Scientist: The target is a bacterial YlxR family protein: MTRRKHKPQRMCVACRQSQDKKTLVRLVRTSDGVFVDETGKLPGRGAYLHADPSCWESGMNKHLQKALRTTFSEEDLARLRAYLDSMAVDSDSDKQVPIAGDSEK

The starting minibinder is: QLYPLPVSLEEARRLVRLARRRGLRRDRVRLFGEEWRARFQAFPRRGVRAYVFEPAEPRRGRRLFAVIVIRRRRDSLRVRARLYEVPQ

Co-folded model of the target and the binder:
């Protein structure tokens, strides 16, 4: 009771906190691999990570495999890496492409 | 290991066109002097798209991915490319 509420269902596997639901992302093990479950509707064993670089990197390197009871394929690692890179701040090496007025969707 | 890929402005424009037109298709893209093919894409949040490409031809036993992140800014898109080598 003092450290745990009633069987928390949304706790970041990296930092072990469940209070910030806005930043928690569910990852699901499926027969095709580990995917980010953006809708919350994918069936399978799930685990949660905060959508921030520290939790994500710690999770992908260590905690997620234990929580999902699996090992990561090359595709799994690439998928998780793509999410991590999407959280990084802009850098000088990024290329800036102007948005042409209004043309394509 | 994660290494920067030096993407030219022309390559960045091409990646933006690909991302806007087709999503994850069988399109091939030339980056860093190599041919790559799309494997998957993700939209981790509004205004951010991520794509993963693999070499079109096998490499010397190493598994490499090009990770492309495109972020929307007010009047532009920012394009980042990184090479991700799968650990042994």
């Amino acid at each position: 009771m003092t450290r745990r509420k009633h069987k928390p269902q949304r706790m970041c596997v990296a930092c072990r906190q469940s209070q910030d639901k806005k930043t928690l992302v569910r990852l699901v093990r499926t027969s095709d691999g580990v995917f980010v479950d953006e809708t919350g509707k994918l069936p399978g064993r799930g685990a949660y990570l905060h959508a921030d670089p520290s939790c994500w990197e710690s999770g992908m390197n260590k905690h997620l495999q234990k929580a999902l009871r699996t090992t990561f394929s090359e595709e799994d690692l690439a998928r998780l890496r793509a999410y991590l890179d999407s959280m990084a701040v802009d850098s000088d090496s990024d290329k800036q492409v102007p948005i042409a007025g209004d043309s394509e969707k | 290991q994660l290494y920067p890929l030096p993407v030219s402005l022309e390559e960045a424009r091409r990646l933006v066109r690909l991302a806007r037109r087709r999503g994850l298709r069988r399109d091939r893209v030339r980056l860093f002097g190599e041919e790559w093919r799309a494997r998957f894409q993700a939209f981790p949040r509004r205004g951010v798209r991520a794509y993963v490409f693999e070499p079109a031809e096998p490499r010397r036993g190493r598994r490499l991915f090009a990770v492309i992140v495109i972020r929307r800014r007010r009047d532009s898109l920012r394009v980042r490319a990184r090479l991700y080598e799968v650990p042994q």

All structures and effects on binding here are a prediction model's estimates, not measurements.

How does the candidate with binder mutations D27E+F43V compare with the starting design?

Colleague: It is predicted to bind more tightly and becomes the best design so far. In a binder loop, Phe43 only grazes target Glu38, whereas Val43 rests against target Val36 and Tyr83. Binder Val7 and Arg71 gain hydrogen bonds, though Pro44 loses its packing. Position 27 has no steady contact either way. The smaller valine may seat the loop better, but the two mutations' effects cannot be separated.

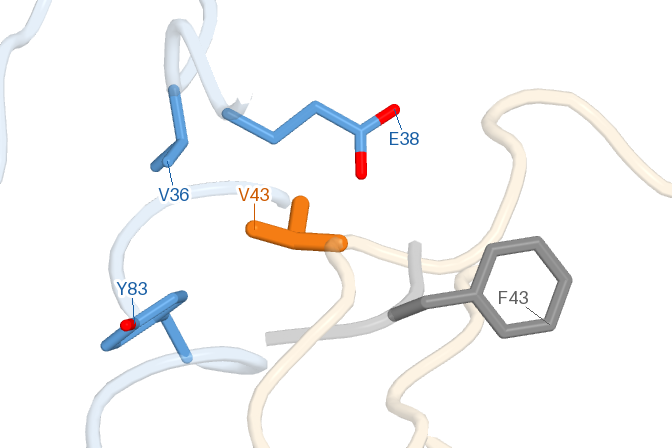
F43V with target Val36, Glu38 and Tyr83, showing the old side chain in gray, the new in orange and target residues in blue. The close-ups each come from a single predicted structure, whose polar contacts are dashed; the discussion ignores those that don't recur across predictions.

Scientist: Does V69L bind more tightly than that design?

Colleague: No, less tightly in the prediction, so valine stays. On binder strand 5, Val69 touches Asp85 and Ser86 of a target helix. Leucine keeps only Asp85, and binder Ala50 and Phe65 also lose contacts with that helix. The longer side chain may disturb a close fit.

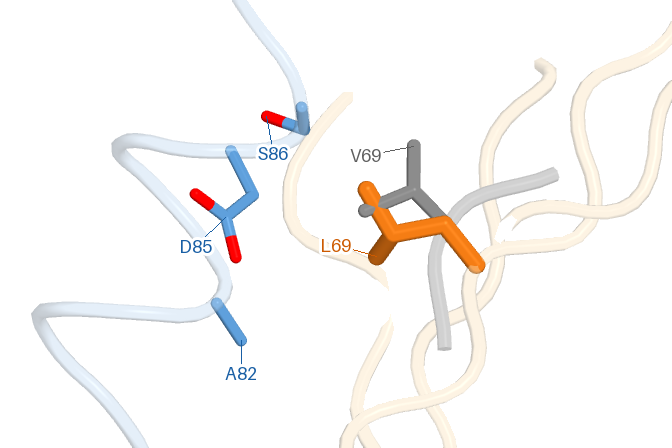
V69L with target Ala82, Asp85 and Ser86.

Scientist: Is A12Y expected to keep, gain or lose binding?

Colleague: It is expected to lose a great deal. Alanine and tyrosine, on the binder's helix, both meet target Lys95, but with tyrosine, binder Val7 loses its backbone hydrogen bond to that lysine. Perhaps the ring is too bulky to fit without rearranging its neighbours.

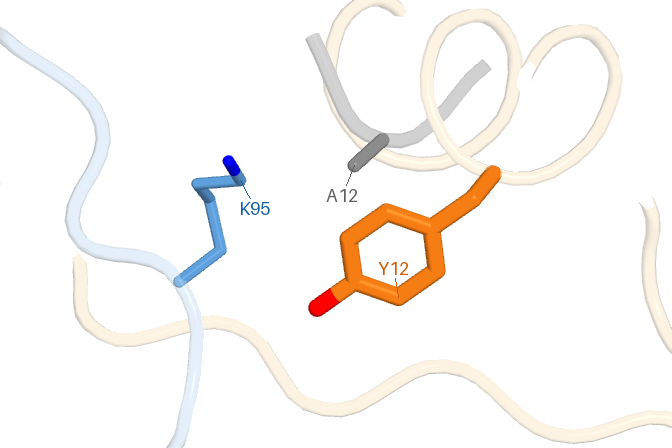
A12Y with target Lys95, the old binder overlaid on the new pose.

Scientist: How does Y84D compare with the best design so far?

Colleague: Its predicted binding is far weaker. Tyr84, on binder strand 6, lies across target Leu77, Ala78 and Arg81. Aspartate exchanges all that for a salt bridge to Arg81, which apparently cannot replace a broad aromatic surface against the helix.

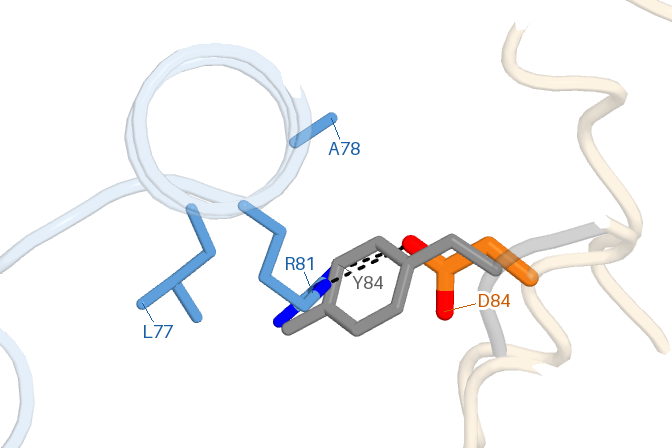
Y84D with target Leu77, Ala78 and Arg81.

Scientist: Does Q1P+V69I tighten binding?

Colleague: No, the modelled binding is much weaker. Binder position 1 has no steady contact before or after. Ile69 keeps target Asp85 and trades Ser86 for Ala82, while binder Ala50 and Val52 lose their contacts with the helix's alanines. As with leucine, extra bulk may be the trouble, although the proline could contribute.

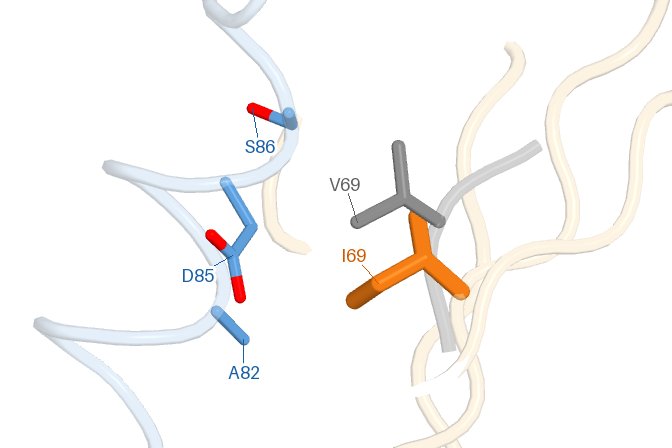
V69I with target Ala82, Asp85 and Ser86.

Scientist: What should I expect from A50F+R73G?

Colleague: A predicted loss of binding. On binder strand 4, Ala50 touches target Ala82, and phenylalanine reaches Tyr83 as well, but binder Val43 and Arg45 lose packing. On strand 5, Gly73 only brushes target Ile99, where arginine forms a salt bridge with target Asp90. Crowding, the missing charge pair or a more flexible strand could each be responsible.

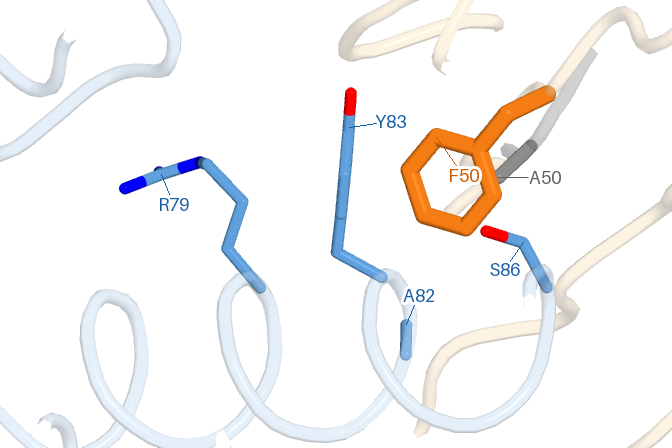
A50F with target Arg79, Ala82, Tyr83 and Ser86.

Scientist: Describe how R45I+R80V binds.

Colleague: Far more weakly than the best design so far, by prediction. Binder Arg45 leans on target Tyr83 and hydrogen-bonds to Ser86. Binder Arg80 pairs with target Asp85 and Asp94 and bonds to the backbone of Val89. Hydrophobic side chains cannot supply those polar links. However, this candidate's placement is too uncertain to describe new contacts, and neither mutation can be singled out.

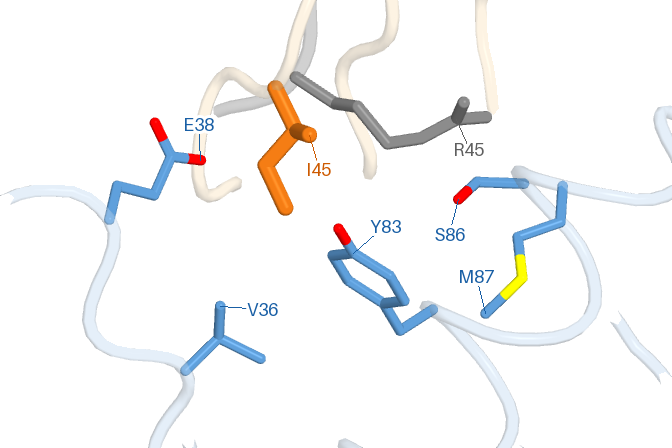
R45I with target Val36, Glu38, Tyr83, Ser86 and Met87.

Scientist: Is V52W a tighter binder?

Colleague: No, it is computed to be much weaker. Val52, on binder strand 4, sits against target Ala78. Tryptophan keeps that contact, bonds to the alanine's backbone and reaches target Arg79, but binder Ala50, Phe65 and Val69 all lose contacts along the helix. The large ring probably wedges the surfaces apart.

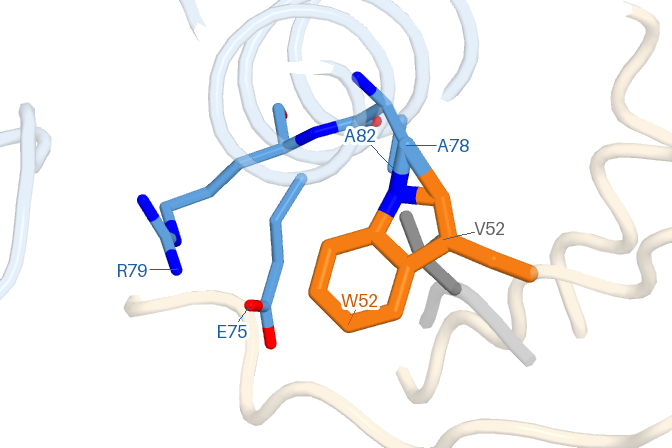
V52W with target Glu75, Ala78, Arg79 and Ala82.

Scientist: Would L9K keep, gain or lose binding?

Colleague: It is expected to lose binding. Leu9, on the binder's helix, skims target Lys95, Gln96 and Val97, and lysine skims just the first two. A positive charge near Lys95 may be unfavourable, though these contacts are faint.

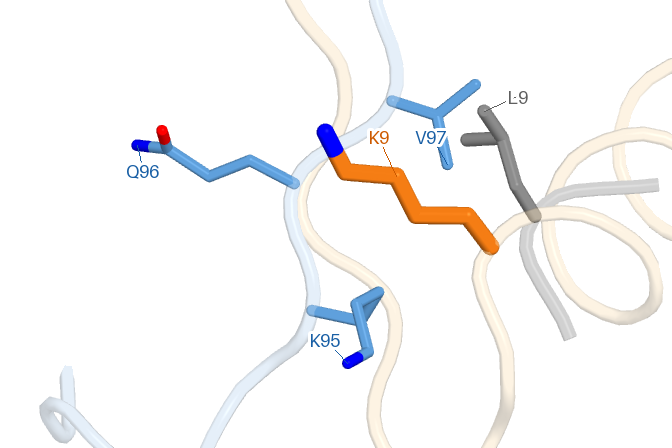
L9K with target Lys95, Gln96 and Val97.

Scientist: How does F40V+R63H fare?

Colleague: It is predicted to bind more weakly. Phe40, on binder strand 3, covers target Glu75 and Arg79, while valine makes no lasting contact. In a binder loop, Arg63 has both packing and a salt bridge with target Glu74, which histidine hardly reaches. Either loss could matter, and new contacts from binder Gln41 and Pro44 apparently do not compensate.

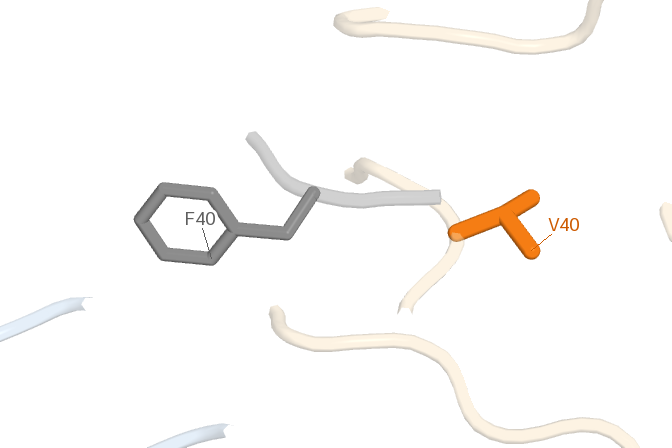
F40V, the old binder overlaid on the new pose, with no target residue near enough to draw.

Scientist: Does V79F bind more tightly than the best design so far?

Colleague: No, less tightly as modelled. Val79, on binder strand 6, pairs backbone to backbone with target Lys95. Phenylalanine keeps that bond, adds one to target Asp94 and lies against both residues and Val97. Yet binder Val7 and Ala12 lose their hold on Lys95, so accommodating the ring may cost more than it returns.

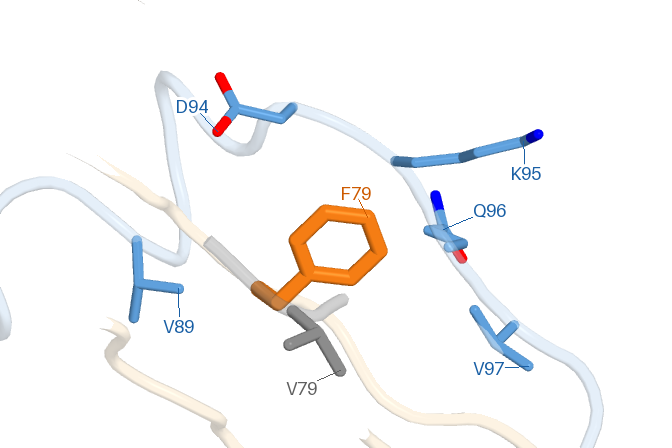
V79F with target Val89, Asp94, Lys95, Gln96 and Val97.

Scientist: Which way is L9E expected to go?

Colleague: It is expected to gain binding, and it is carried forward. Of leucine's faint contacts, glutamate retains only target Lys95. Binder Arg72 gains packing with target Ile99, while binder Val7 and Arg45 lose hydrogen bonds. Attraction to Lys95 would fit the opposite result with L9K, but no salt bridge appears, so that remains an inference.

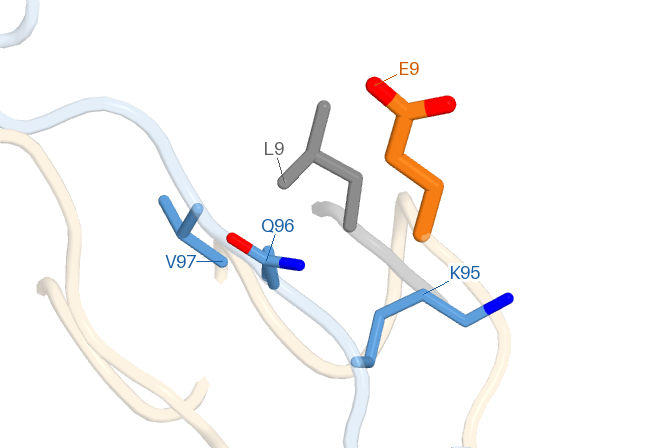
L9E with target Lys95, Gln96 and Val97.

Scientist: How does R39V compare with that design?

Colleague: Its predicted binding is tighter, making it the best design so far. On binder strand 3, Arg39 forms a salt bridge with target Glu75, and valine has no steady contact. However, binder Phe40, Ala42 and Pro44 now gather against target Tyr83, while Phe40, Val43 and Arg45 give up some earlier contacts. Valine suits strands and may help indirectly, by shaping this stretch around the tyrosine.

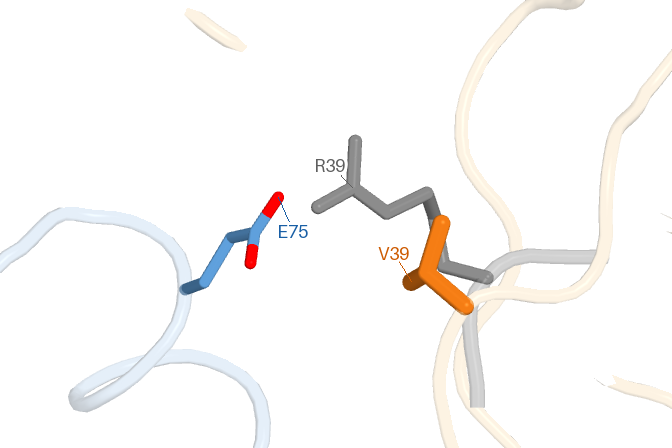
R39V with target Glu75.

Scientist: Does R20E+F65Q bind more tightly?

Colleague: No, far less tightly in the prediction, and the pose shifts. Phe65, on binder strand 5, spans target Glu74, Glu75 and Ala78, whereas glutamine merely grazes Arg81. Binder Phe40 and Ala42 also leave target Tyr83. On the binder's helix, Glu20 loses arginine's faint contact with target Asp102. The missing ring is a plausible cause, but its effect is not isolated.

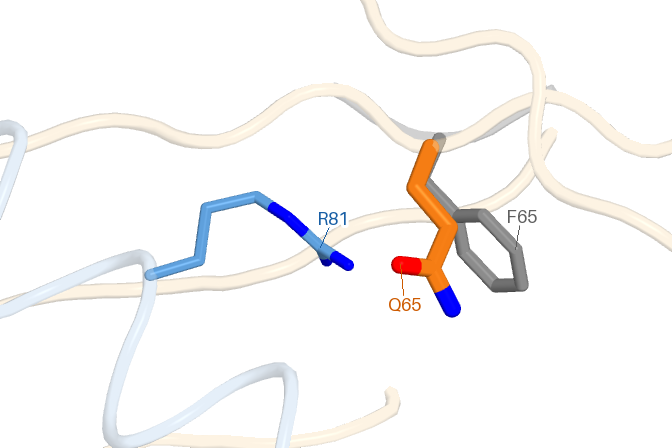
F65Q with target Arg81, the old binder overlaid on the new pose.

Scientist: Should V86K keep, gain or lose binding?

Colleague: The prediction is a loss. Val86, in the binder's tail, touches target Glu74. Lysine touches Leu77 too but forms no salt bridge with the glutamate. These contacts do not explain the decline.

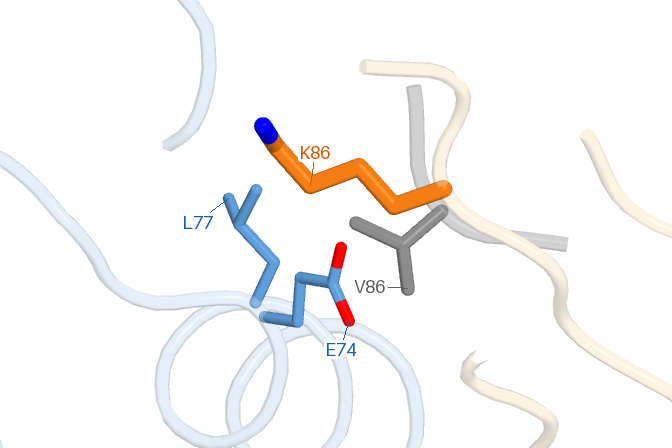
V86K with target Glu74 and Leu77.

Scientist: Describe E9H against the best design so far.

Colleague: It is modelled as binding far more weakly. Binder His9 sits against target Lys95, which glutamate only brushes, but the negative charge is gone. Together with leucine and lysine, this suggests that charge matters more than closeness here, though the contacts do not account for so large a drop.

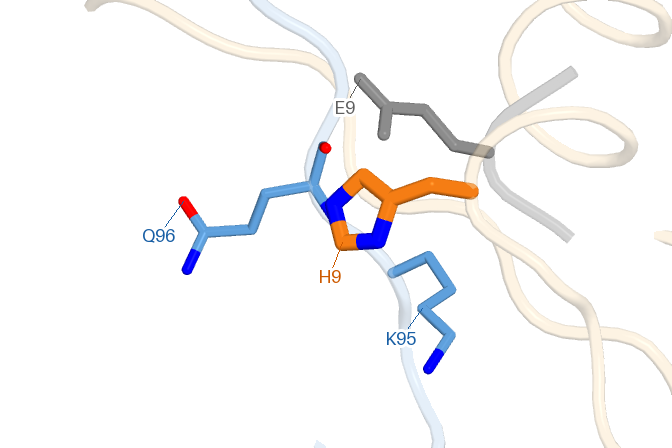
E9H with target Lys95 and Gln96.

Scientist: Does P44T tighten binding?

Colleague: No, predicted binding falls sharply. In the binder's loop, Pro44 meets target Tyr83 and Ser86, and threonine keeps only Tyr83. Binder Phe40 and Ala42 come away from that tyrosine, and Arg45 loses its bond to the Ser86 backbone. Proline's rigidity probably holds the loop in a useful shape.

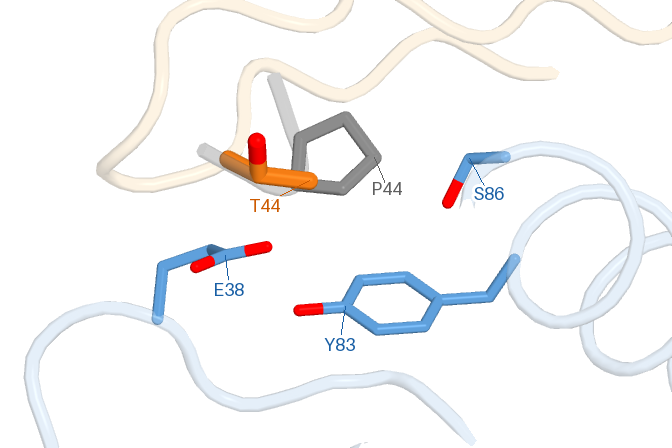
P44T with target Glu38, Tyr83 and Ser86.

Scientist: Which design is best overall?

Colleague: The one carrying L9E+D27E+R39V+F43V, predicted to bind far better than the start: QLYPLPVSEEEARRLVRLARRRGLRRERVRLFGEEWRAVFQAVPRRGVRAYVFEPAEPRRGRRLFAVIVIRRRRDSLRVRARLYEVPQ

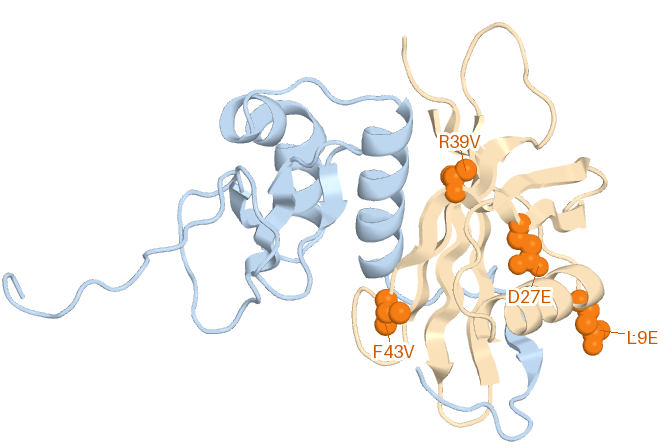
The final complex, with the target in pale blue, the binder in pale orange and side chains that differ from the start as orange spheres.

Scientist: What does this target want from a binder?

Colleague: The predictions favor a sheet that fits closely against the target helix from Glu74 to Ser86. Small binder residues, Ala50, Val52 and Val69, line that surface, with aromatic Phe40, Phe65 and Tyr84 around them. The evidence is clearest for Val52, Val69 and Tyr84, each changed alone. Around target Tyr83, they favor a binder loop with Pro44, preceded by Val39 and possibly helped by Val43.

Further along, binder Asp75, Leu77 and Val79 pair backbones with target Ile99, Val97 and Lys95. Binder Arg71, Arg73, Arg78 and Arg80 supply positive charge to the target's Asp90 and Asp94 patch, while glutamate is preferred at binder position 9, near target Lys95.

The predictions argue against extra bulk at binder positions 12, 52, 69 and 79, lysine at 9 or 86, histidine at 9, and removing the aromatic rings or the loop's proline. Added contacts at one position tend not to help when its neighbours lose their fit.